The target is a VanZ family protein from Chlorobiales: MSKKFWINQFPAILAALTIFVLSSIHGDSFPKVESMFAMDKLVHSVMYAGFTFVINHAFYHQNRYSYLKQNWIICSMLAAILFGISDETHQFFVPHRSCDVMDLNADLLGIFFATFVFWRFPTKKI

The starting design is a 68-residue minibinder: DEKKKKLKKLIKKFLFKIKLEIIEFLIELIAAMYDGDEKKFIKATKKFIKELIRLIKEYKRKVKKVKQ

The two are predicted to dock like this:
């Protein structure tokens, strides 16, 4: 019975766990002028856009929690924003690391962009 | 020392490769979502898990070489 529910939720959960583990390891301060660091921030932004899109899909198409479906825009955006904030806050408590506000700004742009695209072009139920 | 610098470089490369795999995974999922194709959806998830395991094994092997 819940197999179809978990099929739509599991990829988002897996992505969230992978991103969180990566953030826990990735705590060294890097020079901003290195092109590898600039590409890393772009990759981070794209990753959050895709992550948010999967959450949009999960909340939009599930029938278990009517509140999440009815308010999928707000709920999915808040979930992604809170995850992004917790991810950046976690990095703040690591010695010799700085919280990078540019990562959070990039996350927010990705979240808004993904949610707008989903609103305009919603996916099909799996 | 030199080993510590080498290990830092290895983990940076490993983390970047994982981020790229996440993006590929998400792209494949989104494509499956628009097609409404459950088989593509499951296949993307299985592929992602396989690639993560492969990258982790590669990372562990390279770390072992540096520590020798």
């Amino acid at each position: 019975m819940s197999k179809k529910f978990w099929i739509n939720q599991f990829p988002a959960i897996l992505a969230a766990l992978t991103i969180f583990v990566l953030s826990s390891i990735h705590g060294d301060s890097f020079p901003k002028v290195e092109s590898m660091f600039a590409m890393d921030k772009l990759v981070h932004s794209v990753m959050y856009a895709g992550f948010t899109f999967v959450i949009n899909h999960a909340f939009y198409h599930q029938n278990r929690y009517s509140y999440l479906k009815q308010n999928w825009i707000i709920c999915s955006m808040l979930a992604a924003i809170l995850f992004g904030i917790s991810d950046e806050t976690h990095q703040f408590f690591v010695p010799h690391r700085s919280c990078d506000v540019m990562d959070l700004n990039a996350d927010l742009l990705g979240i808004f962009f993904a949610t707008f695209v989903f609103w305009r072009f919603p996916t099909k139920k799996i | 020392d030199e080993k510590k610098k080498k290990l830092k470089k290895l983990i940076k490369k490993f983390l970047f490769k994982i981020k790229l795999e996440i993006i590929e995974f998400l792209i494949e999922l989104i494509a499956a979502m628009y097609d409404g194709d459950e088989k593509k959806f499951i296949k993307a998830t299985k592929k992602f898990i396989k690639e993560l395991i492969r990258l982790i094994k590669e990372y562990k092997r390279k770390v072992k070489k540096v520590k020798q």

The site is a largely hydrophobic, helical surface of the target, running from Lys3 to His57 and joined by loop residues such as Thr123 and Ile126. All structures and binding effects here are computed, and none is measured. Each step makes replacements in the binder's parent sequence, the best so far.

## Step 1: position 42

The calculation cannot place the starting design reliably, so Ile42, in its second helix, has no assignable partners. What does I42E do?

Predicted binding is essentially unchanged, and the parent stays. The placement remains uncertain, leaving no contacts to interpret.

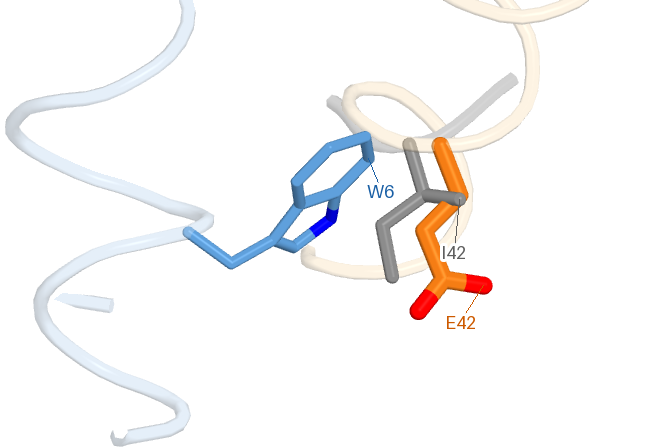
I42E is shown near target Trp6, with the old side chain gray, the new one orange and target residues blue. Throughout, dashed lines are the polar contacts of just the one model drawn; only those that persist from model to model count as bonds in the text.

## Step 2: position 22

Ile22, in the binder's first helix, also lacks assignable partners. Does I22F make a difference?

Predicted binding is far stronger, and this becomes the parent sequence. The binder now has a defined position, with Phe22 against target Ala15, Thr18, Ile19 and Met47. The broad ring probably anchors it by bridging two target helices.

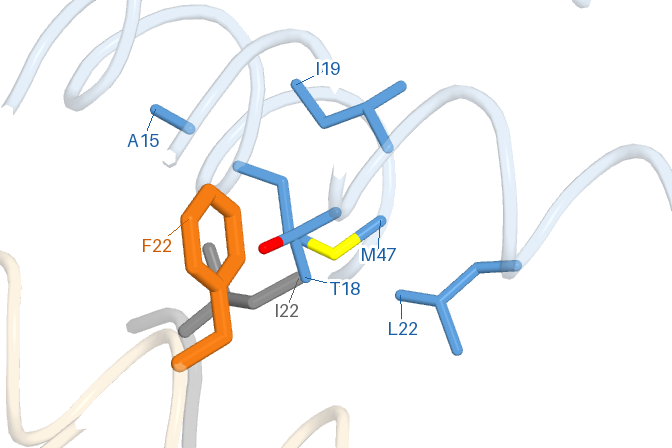
I22F is shown with target Ala15, Thr18, Ile19, Leu22 and Met47.

## Step 3: position 34

Tyr34, in the first helix, contacts target Phe53, Phe121 and Thr123 and hydrogen-bonds to the Phe121 backbone. How does Y34L fare?

It is disfavored by the calculation, so Tyr34 stays. Of those partners, leucine keeps only Thr123. Although binder Leu26 gains target Met47, the lost aromatic contacts and hydrogen bond apparently matter more in this parent.

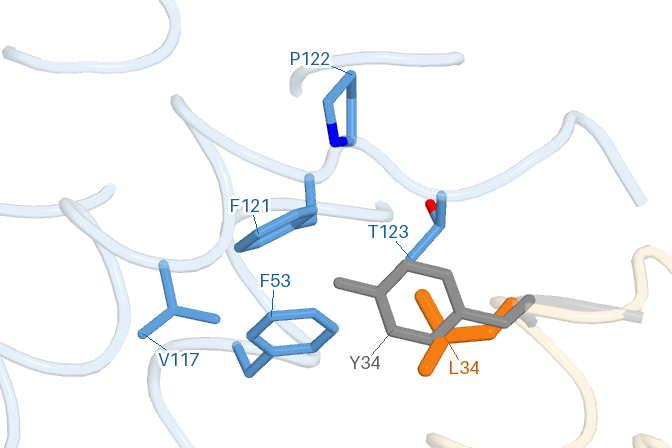
Y34L is shown with target Phe53, Phe121 and Thr123.

## Step 4: position 42 again

With the binder now placed, Ile42 rests against target Ile7. What does I42E do this time?

The replacement is predicted to be harmful and is dropped. Glu42 only grazes Ile7, probably giving up hydrophobic contact without finding a partner for its charge.

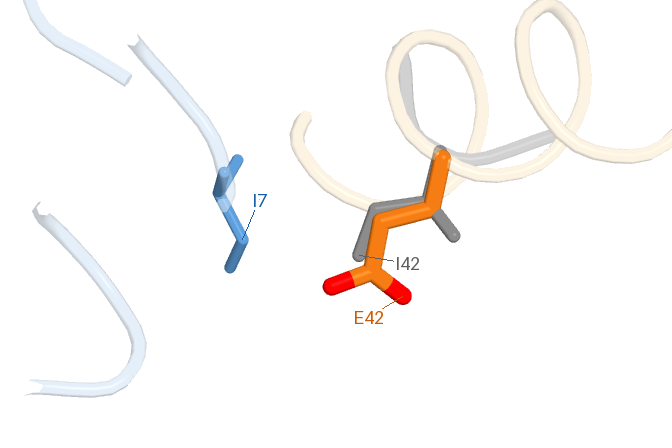
I42E is shown with target Ile7.

## Step 5: positions 22 and 26

Phe22 meets target Ala15, Thr18, Ile19 and Met47, while Leu26, one turn along, covers target Gly50. What follows from F22V and L26A?

The variant is predicted to bind far worse, and the parent stands. The binder can no longer be placed with confidence. Shrinking both side chains likely hollows out the interface, though their shares cannot be separated.

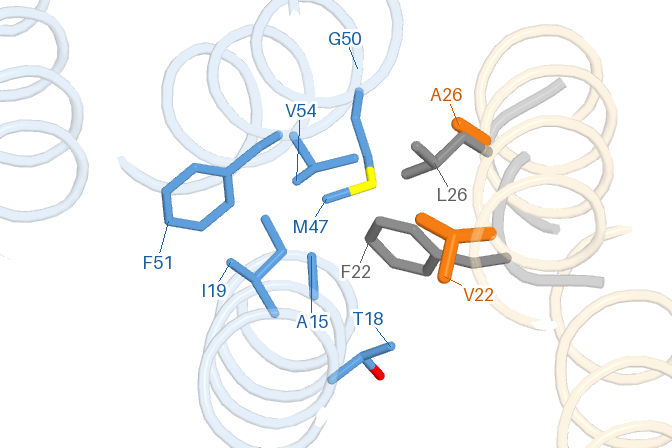
F22V and L26A are shown with target Ala15, Thr18, Ile19, Met47 and Gly50.

## Step 6: positions 34, 38 and 48

Tyr34 hydrogen-bonds to target Phe121. In the second helix, Glu38 touches target Ile126, and Phe48 lies on target Leu14 and Thr18. How do Y34F, E38I and F48M perform together?

They underperform badly in silico and are discarded. Phe34 keeps the ring contacts but lacks the hydroxyl for the hydrogen bond. Ile38 still meets Ile126, while Met48 loses Leu14 and just brushes Thr18. Both losses may contribute.

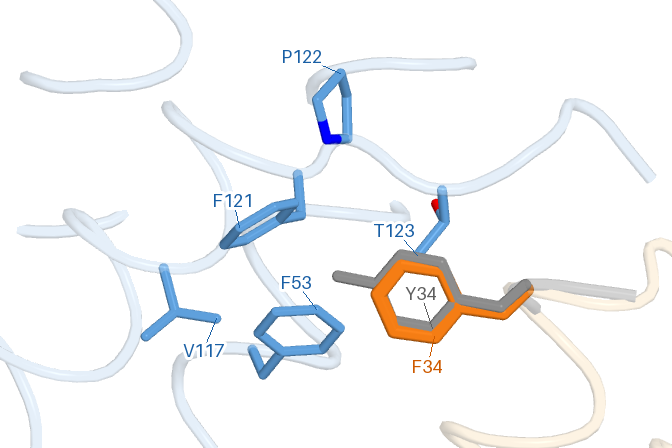
Y34F is shown with target Phe53, Phe121 and Thr123.

## Step 7: positions 19 and 45

Lys19, in the first helix, leans on target Leu22, and Thr45, in the second, on target Phe10. What comes of K19R and T45I?

The calculation favors the pair, and both enter the parent sequence. Arg19 adds target Phe30 to its contacts, and Ile45 adds target Pro11. Arginine's reach and isoleucine's nonpolar bulk could each help cover more surface.

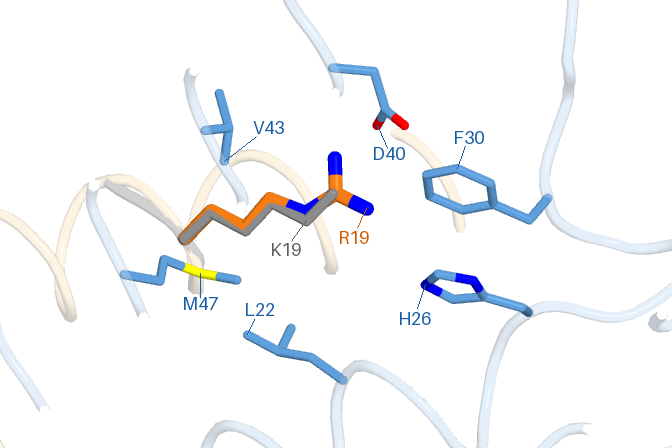
K19R is shown with target Leu22, Phe30 and Asp40.

## Step 8: positions 33, 34 and 41

Met33 contacts target Phe53, Val54, His57 and Thr123, with a backbone hydrogen bond to target Lys124. Tyr34 still bonds to target Phe121, and Phe41, in the second helix, meets target Ile7, Asn8, Pro11 and Ile126. What happens with M33Y, Y34L and F41I?

Predicted binding is stronger, and all three carry forward. Tyr33 hydrogen-bonds to the target Ile7 backbone and contacts Val54, His57 and Thr123. Leu34 keeps Phe53 and Thr123, Ile41 keeps Ile7 and Ile126, and binder Glu38 switches its salt bridge from target Lys4 to Lys3. Y34L was disfavored alone, so its companions seem to compensate, perhaps because the smaller Ile41 leaves room for Tyr33.

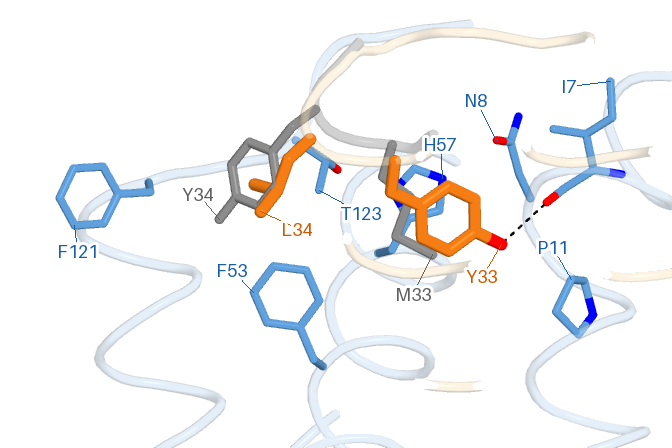
M33Y and Y34L are shown with target Ile7, Phe53, His57, Phe121 and Thr123.

## Step 9: positions 18, 30 and 41

In the first helix, Ile18 touches target Leu22, and Ile30 touches target Gly50 and Phe53. Ile41 meets target Ile7 and Ile126. What is the effect of I18M, I30F and I41W?

Predicted binding is much weaker, so none is kept. Met18 and Trp41 reach more target residues, and Phe30 trades Gly50 for Val117. However, Trp41 now bonds to the Ile7 backbone in place of Tyr33, and binder Leu29 and Tyr33 both lose target Val54. The added bulk may displace well-fitted neighbors.

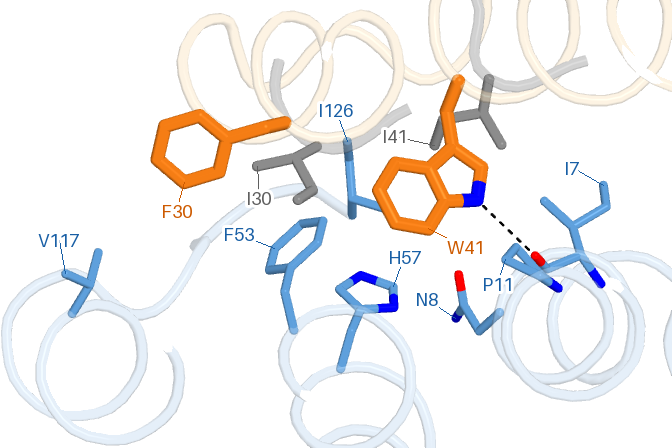
I41W and I30F are shown with target Ile7, Pro11, Phe53, His57 and Val117.

## Step 10: positions 22 and 23

Phe22 spans its patch from target Ala15 to Met47, and neighboring Ile23 also touches Met47. Where do F22N and I23A lead?

The calculation strongly disfavors them, and the parent remains. Asn22 retains only target Thr18, and Ala23 makes no lasting contact. A small amide and a methyl group probably leave this hydrophobic patch poorly covered.

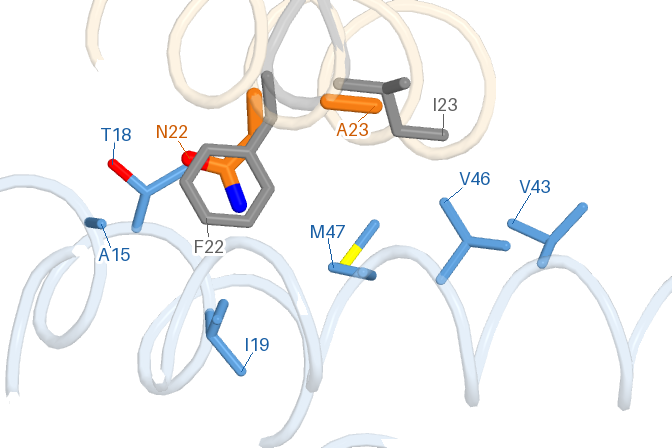
F22N and I23A are shown with target Ala15, Thr18, Ile19 and Met47.

## Step 11: positions 8, 15 and 16

Early in the first helix, Leu15 contacts target Leu22 and Ile25, while Lys8 and Phe16 have no consistent partners. How do K8E, L15Q and F16Y fare?

This variant outperforms the parent in silico and succeeds it. Gln15 keeps Ile25 and hydrogen-bonds to the target Leu22 backbone, whereas Glu8 and Tyr16 remain unengaged. The bond is a plausible cause, but no replacement is tested alone.

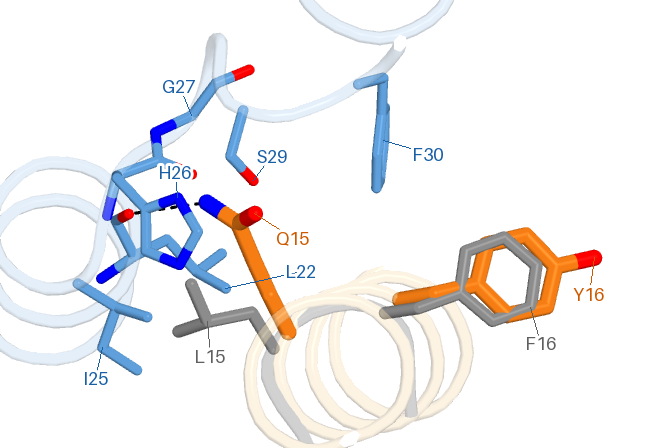
L15Q and F16Y are shown with target Leu22, Ile25, His26 and Phe30.

## Step 12: positions 15, 19 and 42

Gln15 bonds to target Leu22, and Ile42 touches target Ile7. In this parent, Arg19 forms a salt bridge with target Asp40 and contacts target Val43. What do Q15V, R19K and I42E do?

Together they are predicted to be harmless but no improvement, so the parent stays. Val15 loses the hydrogen bond, Lys19 preserves the salt bridge, and Glu42 keeps Ile7 while pairing with target Lys3. That charge partner, absent in step 4, may offset losses.

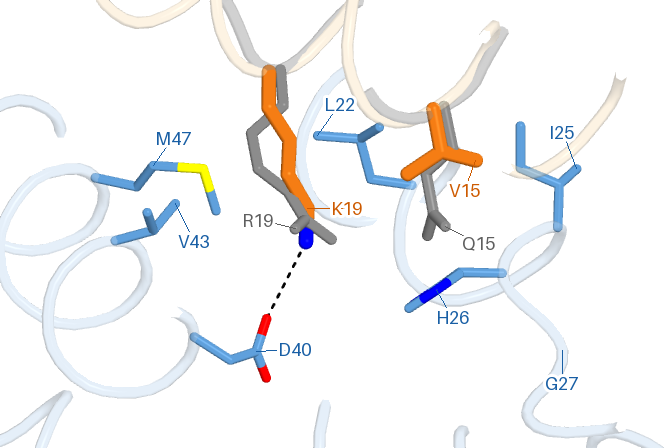
R19K and Q15V are shown with target Leu22, Ile25, Asp40 and Val43.

## Step 13: positions 12, 22 and 41

Lys12, in the first helix, skims target His26 and Phe30. Phe22 covers its patch around target Ala15, and Ile41 meets target Ile7 and Ile126. What results from K12G, F22I and I41M?

Predicted binding is far weaker, and all are rejected. Gly12 has no stable contact, Ile22 misses Ala15, and Met41 adds target Pro11. Binder Gln15 and Tyr33 lose their hydrogen bonds. Step 2 points to the missing ring, though glycine may also loosen the helix.

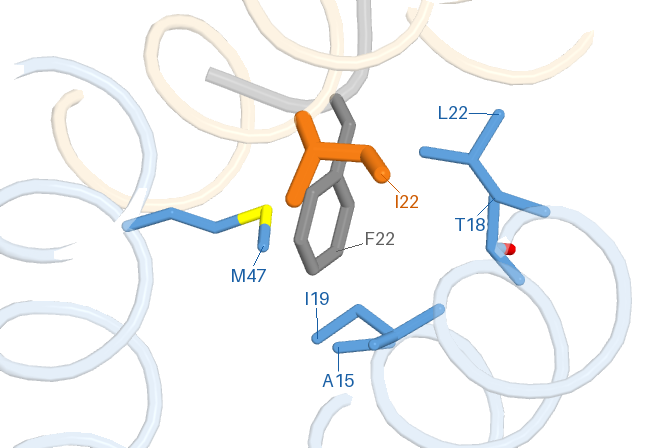
F22I is shown with target Ala15, Thr18, Ile19 and Met47.

## Step 14: positions 19 and 45 again

Arg19 engages target Asp40 and Val43, and Ile45 sits on target Pro11. How do R19F and I45M compare?

The variant is predicted to bind about as well, and the parent is retained. Phe19 gives up the salt bridge but contacts target Leu22 and Val43, while Met45 covers target Phe10 and Pro11. Hydrophobic contact may make up for the lost charge pair.

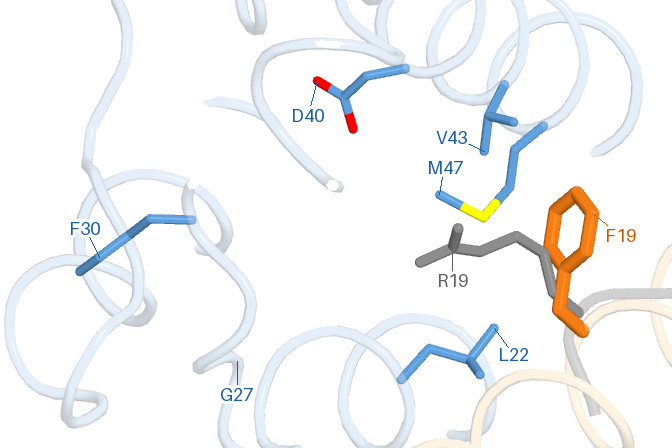
R19F is shown with target Leu22, Asp40 and Val43.

## Step 15: other residues at 19 and 45

From the same Arg19 and Ile45 contacts, what do R19Q and I45G bring?

The pair is predicted to bind worse and is set aside. Gln19 touches only target Leu22, Gly45 loses its hold, and binder Ile42 leaves target Ile7. Unlike in step 14, little appears to compensate for the salt bridge.

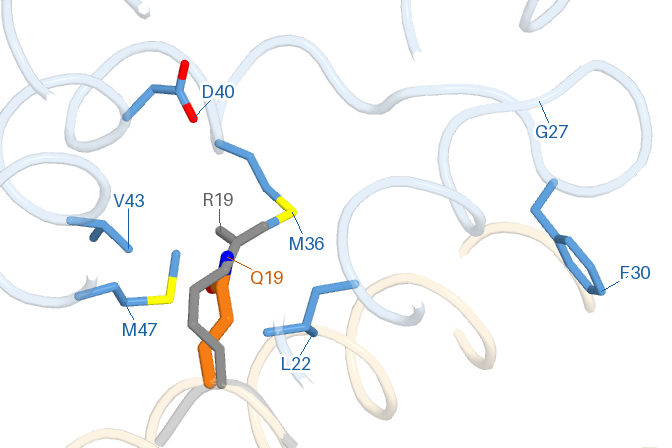
R19Q is shown with target Leu22, Asp40 and Val43.

## Step 16: positions 12, 26 and 33

Lys12 brushes the target loop at His26, and Leu26 covers target Gly50. Tyr33 bonds to target Ile7 and contacts Val54, His57 and Thr123. What about K12S, L26Q and Y33M?

They underperform in silico, leaving the parent in place. Ser12 makes no regular contact, and Gln26 keeps Gly50 while bonding to the target Met47 backbone. Met33 gains target Pro11 but loses Val54 and the Ile7 bond. That loss, or burying a polar side chain at 26, could explain the result.

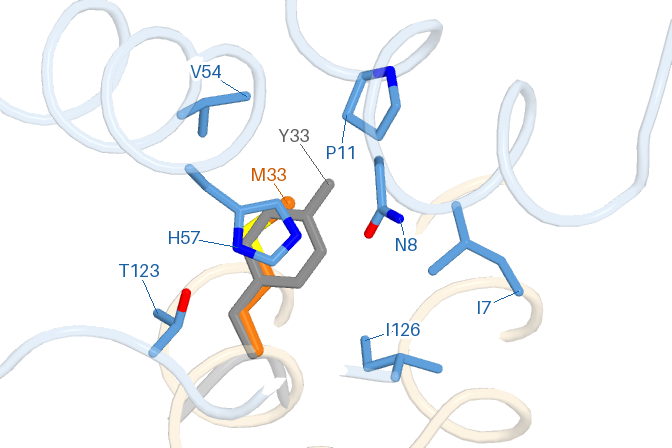
Y33M is shown with target Ile7, Pro11, Val54, His57 and Thr123.

## Step 17: positions 22 and 33

Phe22 lies between target Ala15 and Met47, while Tyr33 links target Ile7 to Val54, His57 and Thr123. How do F22I and Y33L perform?

They are predicted to be very harmful and are not kept. Ile22 again misses Ala15, and Leu33 retains only His57 and Thr123. Binder Glu38 and Ile41 both lose target Ile126, and Gln15 loses its hydrogen bond. Removing both rings seems to unsettle the wider interface.

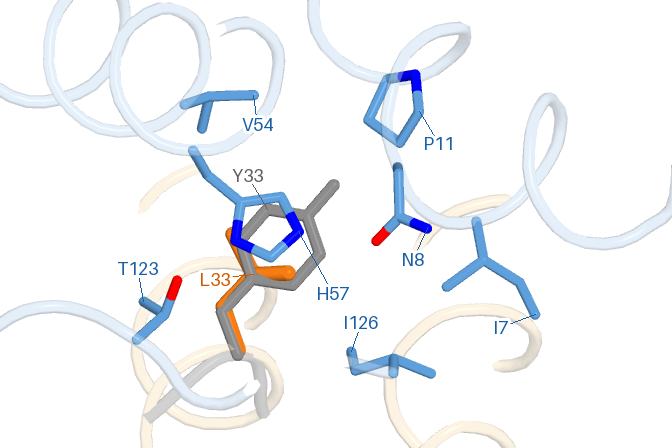
Y33L is shown with target Ile7, Val54, His57 and Thr123.

## The resulting design

The best design comes from step 11 and is predicted to bind far better than the start, with a confidently modelled interface: DEKKKKLEKLIKKFQYKIRLEFIEFLIELIAAYLDGDEKKIIKAIKKFIKELIRLIKEYKRKVKKVKQ

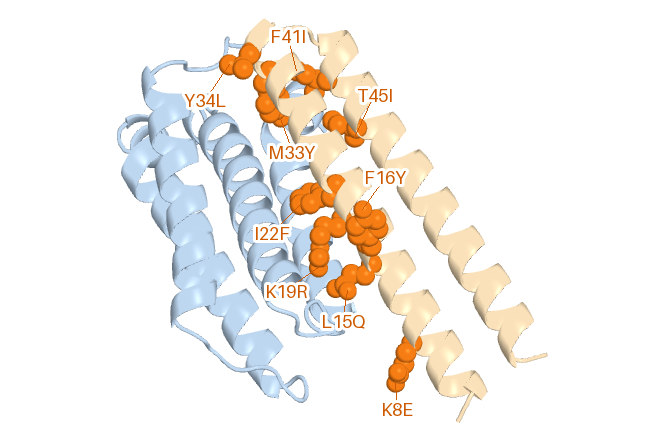
The final complex shows the target in pale blue, the binder in pale orange and side chains that differ from the start as orange spheres.

What does this target want? Above all, the predictions favor an aromatic ring at binder position 22, against target Ala15, Thr18, Ile19 and Met47. Phenylalanine there is the only gain traced to a single replacement.

The other preferences mostly rest on combined replacements. They favor tyrosine at 33, reaching the target Ile7 backbone, and aliphatic side chains at 23, 26, 30, 41, 42 and 45, with Phe48 over target Leu14. Leucine at 34 is accepted alongside Tyr33 and Ile41, though tyrosine is preferred in the earlier setting. At the edges, Gln15 supplies a hydrogen bond and Glu38 pairs with target Lys3. Position 19 appears to accept either a positive charge for target Asp40 or a large hydrophobic side chain.

The predictions argue against shrinking the central hydrophobic residues, enlarging 18, 30 and 41 together, introducing glycine into the helices, and placing an unpaired charge beside target Ile7.